A glycine lay at the heart of this site on the cell division protein ZapA. With no side chain to shield it, its backbone was open to hydrogen bonding, in a loop flanked by strands and close to a helical surface. The binder was a nanobody of 125 residues. All structures and binding outcomes described here were computed, not measured.

Target sequence: MESNQNIKLTIAGRPYRMAVSREEEETVRKASEVLNKTIIEYSNSFEYKDSQDLFAMIALQSVANSIRLEDEKSYKDKELESKLLGIDTLLVSHIEKI

Starting nanobody: QLQLQESGPGLVKPSETLSLTCTVSGGSVTAGGYLWGWIRQPPGKGLEWIGHIVYNFGPYYNPSLENRVTISVDTSKNQFSLKLSSVTAADTAVYYCARGDIGSDLEDPENFDYRGQGTLVTVSS

Backbone model:
């Protein structure tokens, strides 16, 4: 028995049926809503020849945003590490003065 | 105010193509967020979804009809159309054009938010 649920999402007027885990269902449903809103926004903002062009633009922005968010997380993690190492170094150097 | 009006022949011979046009006023067939569809009601039966089209995304059809159905948009006339080929008496119905939201499950014809008054098409020899 799978813990997955079968759901139906409508994206740009087309139904997509899929199995998703119970843990991911809320996220996947929200993603479909955001995607439909993004489709509307992009169809009004950009010229495109067909749906493939439009979805490529949306996918590119979504992937670029994911990369940016991951880079920001990595930078902040490294910045915290550097500050903690600096504090440790100061403490060690103070102890070694004798 | 959005209005949808069906037009086309009310009588079609068997094996021929049923052709209907929907004229949209008070809105645009190219408006983002909406799709344009066709539903029908055979005599004594419930509503049946035929298919719909999102401008520039292409159509999506009821699988039971998809090999006979073409839905298209004419942006210059603010119209969309239905062609149903190889008709039989089973295709006799009241045909409605309709609008829906692109996020709605429009395989359920009750989820269209506007529809025209309908036009009877009889398939008879």
């Amino acid at each position: 028995m799978e813990s997955n649920q079968n759901i139906k999402l409508t994206i740009a007027g087309r139904p997509y049926r899929m199995a998703v885990s119970r843990e991911e269902e809320e996220t996947v449903r929200k993603a479909s809503e955001v995607l439909n809103k993004t489709i509307i926004e992009y169809s009004n903002s950009f010229e495109y020849k067909d749906s493939q062009d439009l979805f490529a633009m949306i996918a590119l922005q979504s992937v670029a945003n994911s990369i940016r968010l991951e880079d920001e997380k990595s930078y902040k993690d490294k910045e915290l590490e550097s500050k903690l190492l600096g504090i440790d170094t100061l403490l060690v150097s103070h102890i070694e003065k004798i | 105010q959005l209005q949808l009006q069906e037009s086309g022949p009310g009588l079609v011979k068997p094996s021929e193509t049923l052709s209907l046009t929907c004229t949209v006023s008070g809105g645009s067939v190219t408006a983002g967020g909406y799709l344009w569809g066709w539903i029908r009601q055979p005599p004594g039966k419930g509503l049946e979804w035929i298919g719909h089209i999102v401008y520039n995304f292409g159509p999506y059809y009821n699988p039971s009809l998809e090999n006979r159905v073409t839905i298209s948009v004419d942006t210059s006339k603010n119209q969309f159309s239905l062609k149903l080929s190889s008709v039989t008496a089973a295709d006799t119905a009241v045909y409605y054009c309709a609008r829906g939201d692109i996020g709605s499950d429009l395989e359920d014809p009750e989820n269209f938010d506007y529809r025209g008054q309908g036009t009877l098409v009889t398939v008879s020899s």

Numbering ran sequentially along each chain, without an antibody scheme. In the starting model, the backbone of that glycine, ZapA's G13, formed hydrogen bonds with binder residues H52 in CDR2 and I102 in CDR3. Each variant was made by mutating the template, meaning the best nanobody so far.

## Variant 1: I102N+G103Q

The predicted effect of I102N+G103Q on binding, judged against the template, was a reduction. In CDR3, I102 had rested against target A12, I39 and I40, while G103 grazed T10 and N36. The variant could not be placed reliably on ZapA. A polar asparagine may have suited that hydrophobic patch poorly, or glutamine may have crowded it; the pair did not separate these explanations.

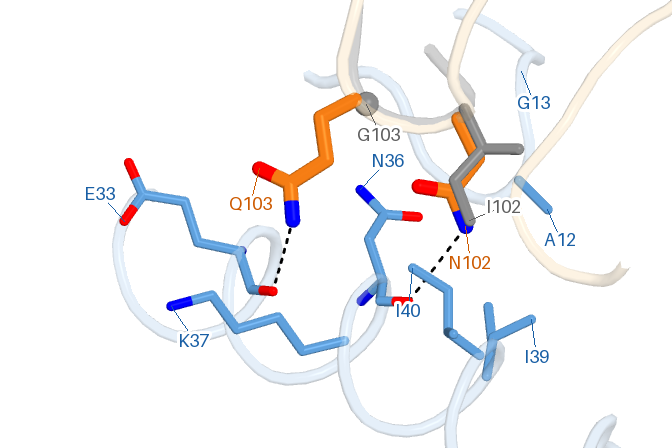
I102N+G103Q near target A12, G13, N36, I39 and I40, with old side chains gray, new ones orange and target residues blue. Each close-up shows one of several predicted models, with close polar atoms joined by dashes; the discussion ignores those that don't recur across predictions.

## Variant 2: G33A

Benchmarked against the template, G33A ranked about equally for predicted binding and was not kept. In CDR1, alanine turned a glancing contact with target I40 into packing, and binder L35 settled against target G13. Added contact did not by itself make a better design.

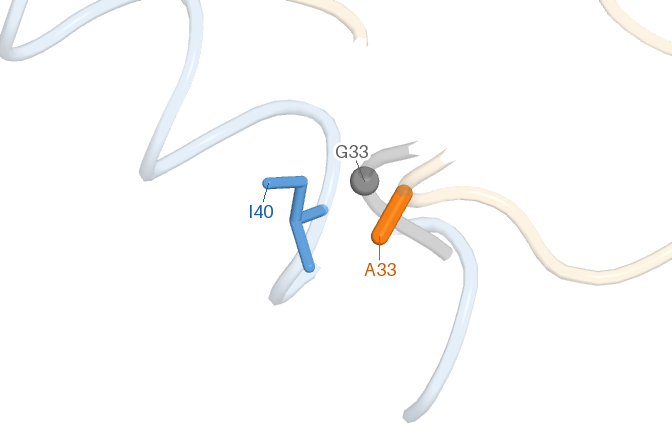
G33A beside target I40.

## Variant 3: L35F

The L35F mutant was classified computationally as affinity-reducing. This CDR1 leucine had only brushed target G13, and phenylalanine left the binding geometry uncertain. A rigid ring may have been too bulky so close to the target loop.

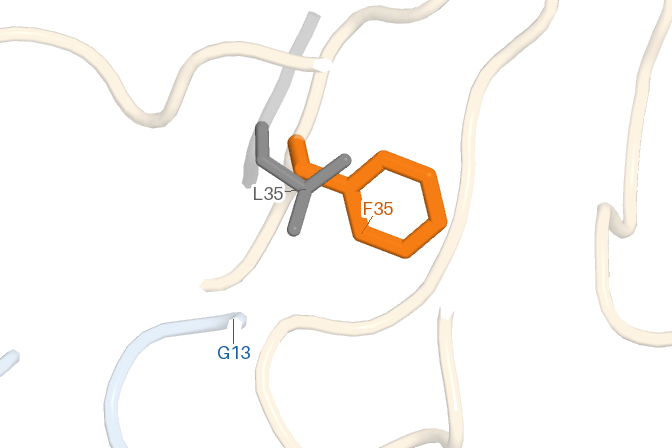
L35F beside target G13.

## Variant 4: E107R

Introducing E107R into the binder decreased its predicted affinity for ZapA. The CDR3 glutamate had formed salt bridges with target K8 and R17 and lain against P15. No dependable complex emerged with arginine, probably because reversing the charge replaced attraction to these basic strands with repulsion.

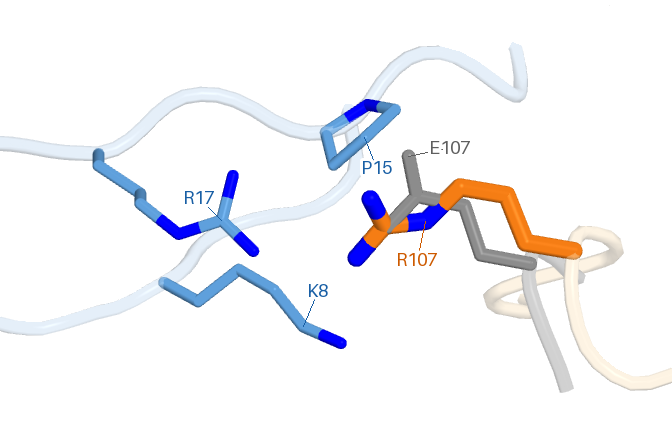
E107R with target K8, P15 and R17.

## Variant 5: D105Y

Judged against the template, the effect of D105Y was a reduction in modelled binding. This CDR3 aspartate had both packed and paired its charge with target K8. The tyrosine variant had no well-defined placement, but a neutral ring could not have kept the salt bridge, which was the likely cost.

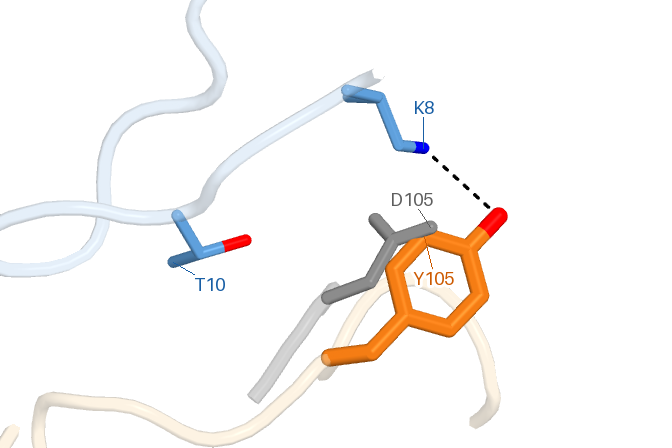
D105Y with target K8 and T10.

## Variant 6: N56K

Compared with the template, N56K ranked higher for predicted binding and was carried forward. In CDR2, asparagine had leaned on target Y48 and shared a backbone hydrogen bond with S51. Lysine kept both and added a hydrogen bond to the backbone of Y48, although binder I102 stopped packing against target I40. Its long hydrocarbon stem plausibly let it lie along the ring while its amine reached a carbonyl.

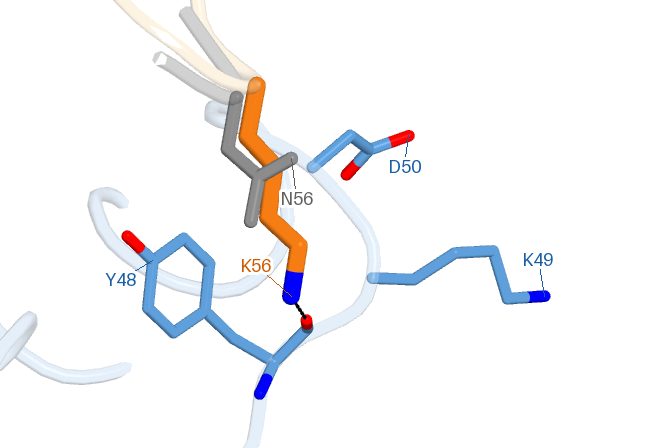
N56K with target Y48, K49 and D50.

## Variant 7: G33E+S104G

The prediction classed G33E+S104G as affinity-reducing. E33 packed against target I40, which glycine had hardly reached, and binder I102 regained its own contact there. In CDR3, G104 made a backbone hydrogen bond to target T10, where serine had only grazed it. These gains did not explain the result; a charge beside a hydrophobic residue or a floppier CDR3 might have outweighed them.

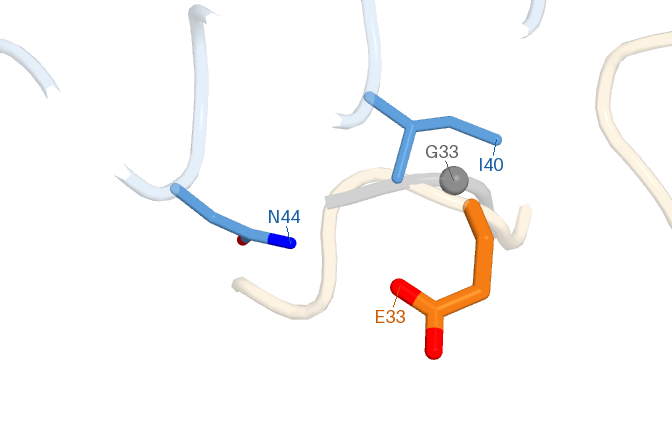
G33E with target I40 and N44.

## Variant 8: G33L+L35F

Introducing G33L+L35F lowered the binder's expected affinity. Both positions went from marginal contact to packing, L33 against target I39 and S43, and F35 against A12 and G13. Since L35F had already fared worse alone, crowding by its ring was a reasonable suspect, though the leucine's share remained unknown.

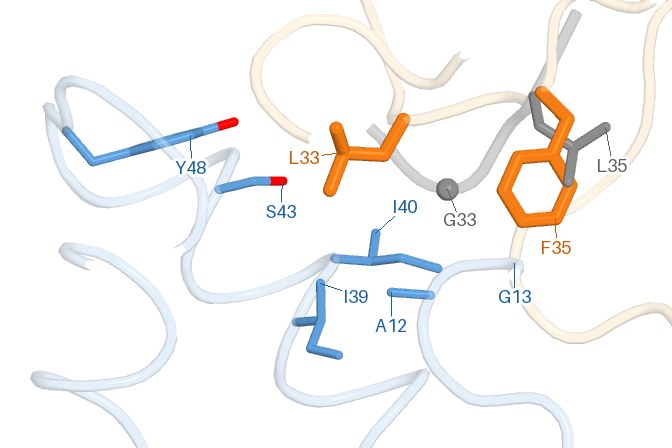
G33L+L35F with target A12, G13, I39, I40 and S43.

## Variant 9: K56G

The computed effect of K56G on binding, relative to the template, was a reduction. Glycine lost the packing and hydrogen bond at target Y48, and the backbone bond to S51 faded to a light touch. Binder I102 also shifted from target I39 to I40. The side chain at 56 therefore seemed to help hold its own backbone in position.

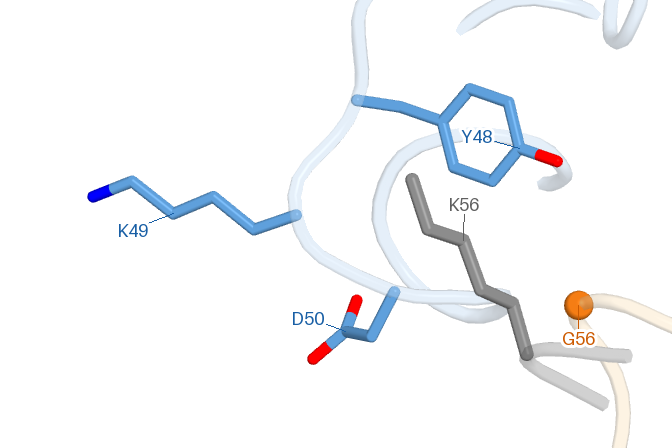
K56G with target Y48, K49 and D50.

## Variant 10: G32A

Set against the template, G32A ranked higher for modelled binding, and it joined N56K in the new template. The CDR1 glycine had skimmed target I40, S43 and N44, whereas alanine packed against I40. A methyl group suited that hydrophobic spot on the helix and may also have steadied the binder loop. The same substitution had been neutral at position 33, so placement evidently mattered.

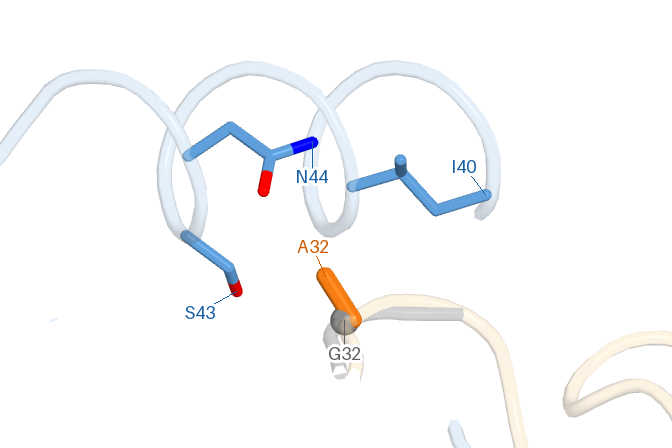
G32A with target I40, S43 and N44.

## Variant 11: G103S

G103S was classified as affinity-neutral in the prediction and was not retained. Serine packed against target N36, which glycine had scarcely met, but neighboring binder I102 lost its packing with N36 and I39. The gain and the losses appeared to cancel.

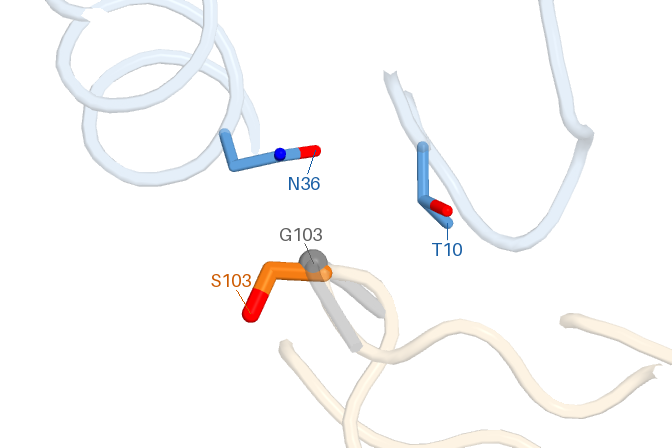
G103S with target T10 and N36.

## Variant 12: K56D

Introducing K56D sharply decreased the binder's predicted affinity. Aspartate still lay against target Y48 and hydrogen-bonded to it, but lysine's bonds to the backbones of Y48 and S51 were gone. A short carboxylate could not replace an amine as a donor, and it may also have been repelled by nearby target D50.

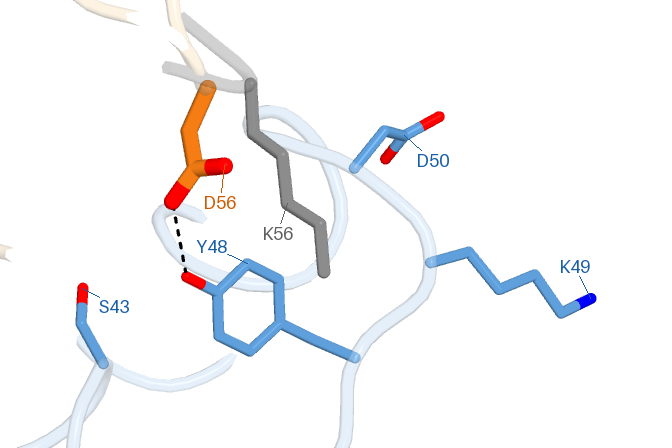
K56D with target S43, Y48, K49 and D50.

## Variant 13: F57Y+S104W

The effect of F57Y+S104W, judged against the template, was a reduction in predicted binding. F57 in CDR2 had nestled among target A12, I39, S51, L54 and F55, and tyrosine lost I39 and L54 from that set. W104, like the serine before it, merely brushed target T10. The contacts pointed to a hydroxyl fitting poorly in a hydrophobic pocket, but neither mutation was tested alone.

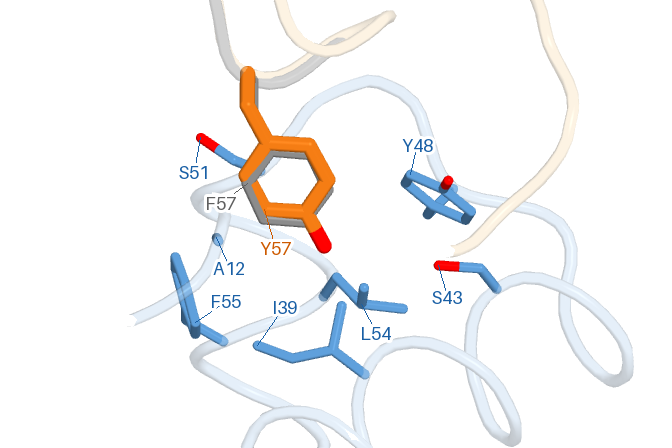
F57Y among target A12, I39, S51, L54 and F55.

## Variant 14: L35Y

Benchmarked against the template, L35Y ranked lower for computed binding. Tyrosine made no more of target G13 than leucine had. Elsewhere, binder S104 gained a backbone hydrogen bond to target T10, and binder L106 packed against target G13 and R14. Those contacts did not account for the decline, though it again suggested that an aromatic ring fitted badly at 35.

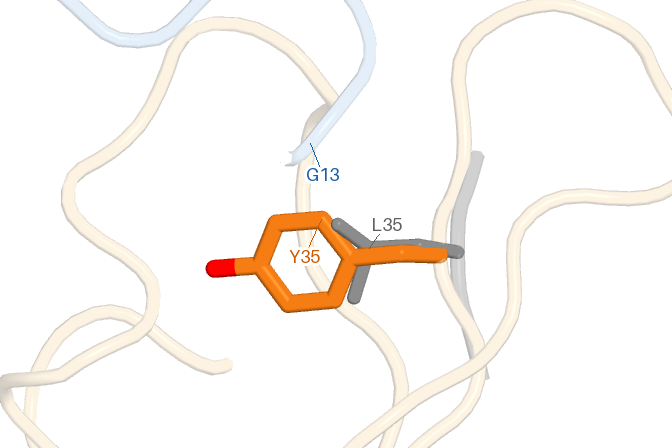
L35Y beside target G13.

## Variant 15: F57K

The F57K mutant was predicted to be strongly affinity-reducing. Lysine kept contact with target I39 and S51 and formed hydrogen bonds to S43 and Y48, but it gave up A12, L54 and F55. The new polar bonds apparently could not repay the loss of aromatic packing and the cost of bringing a charge into a greasy pocket.

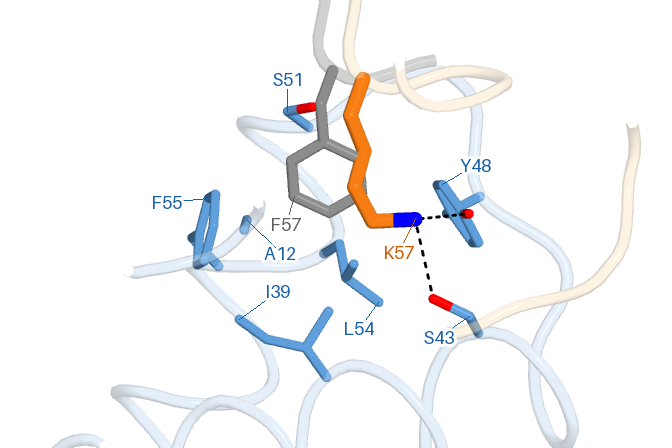
F57K among target A12, I39, S43, Y48, S51, L54 and F55.

## Variant 16: I102W

Putting I102W into the binder decreased its modelled affinity. In this template, isoleucine packed against target A12, N36 and I39. Tryptophan kept those contacts and the backbone bond to G13, and reached I40 as well. Lost contacts were thus no explanation; the large ring may have fitted only with strain.

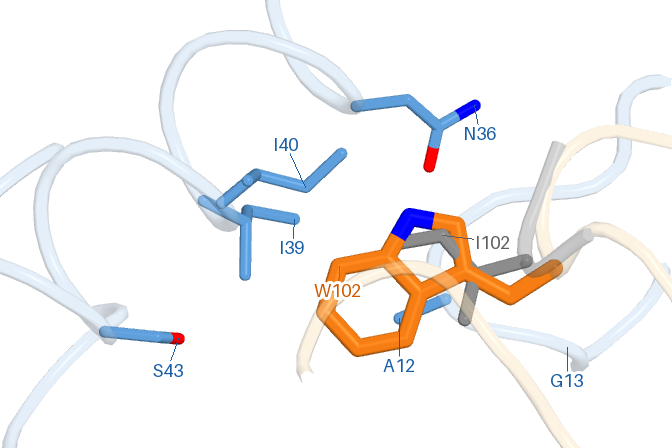
I102W with target A12, G13, N36, I39 and I40.

## Variant 17: L35A+D101H

Judged against the template, the predicted effect of L35A+D101H on binding was an improvement, and both mutations were kept. Alanine gave up leucine's faint contact with target G13, and position 101 in CDR3 had no persistent target contact as either aspartate or histidine. Direct contacts did not explain the gain. Relief of crowding or a change in loop shape was possible, but neither mutation could be credited alone.

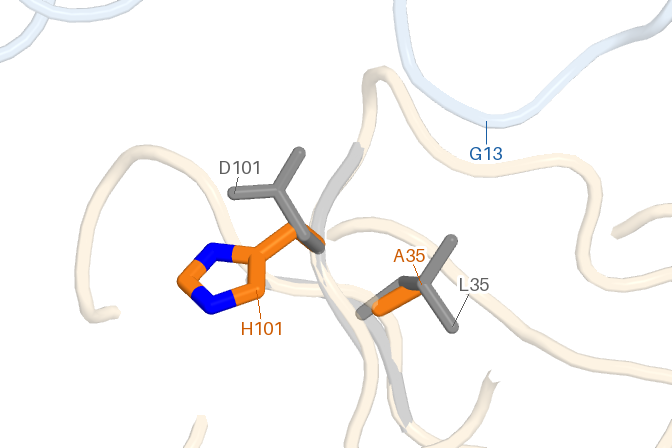
L35A+D101H with target G13.

## What the predictions favored

The best design, G32A+L35A+N56K+D101H, ranked far above the starting nanobody for predicted binding, and its interface was modelled with confidence.

Final sequence: QLQLQESGPGLVKPSETLSLTCTVSGGSVTAAGYAWGWIRQPPGKGLEWIGHIVYKFGPYYNPSLENRVTISVDTSKNQFSLKLSSVTAADTAVYYCARGHIGSDLEDPENFDYRGQGTLVTVSS

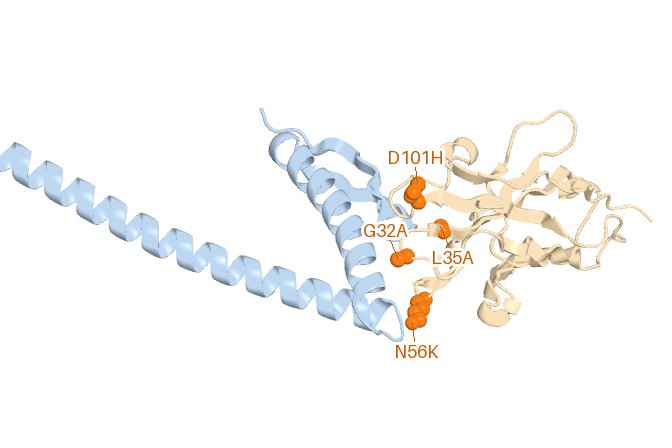
The whole final complex, with ZapA pale blue, the nanobody pale orange and side chains that differ from the start as orange spheres.

The predictions favored a hydrophobic center, with binder F57 in the pocket lined by target A12, I39, L54 and F55, and a medium-sized aliphatic residue, I102, beside the target loop. Binder H52 and the backbone of I102 hydrogen-bonded to target G13, while binder Y60 covered target R14 and P15; H52 and Y60 were never varied.

Around that center, the favored binder had acidic residues at 105 and 107 facing the basic patch of target K8 and R17, and a lysine at 56 that packed against target Y48 and K49 and bonded to the backbones of Y48 and S51. In CDR1 it had small side chains: alanine at 32 against target I40, and alanine at 35, which was supported only in combination with H101.

The predictions argued most strongly against lysine at binder position 57 and aspartate at 56. They also disfavored glycine at 56, aromatic rings at 35, tryptophan at 102, and the replacements that removed the negative charge at 105 or 107. On this surface, matching each side chain's size and charge to its surroundings was expected to serve binding better than simply adding contacts.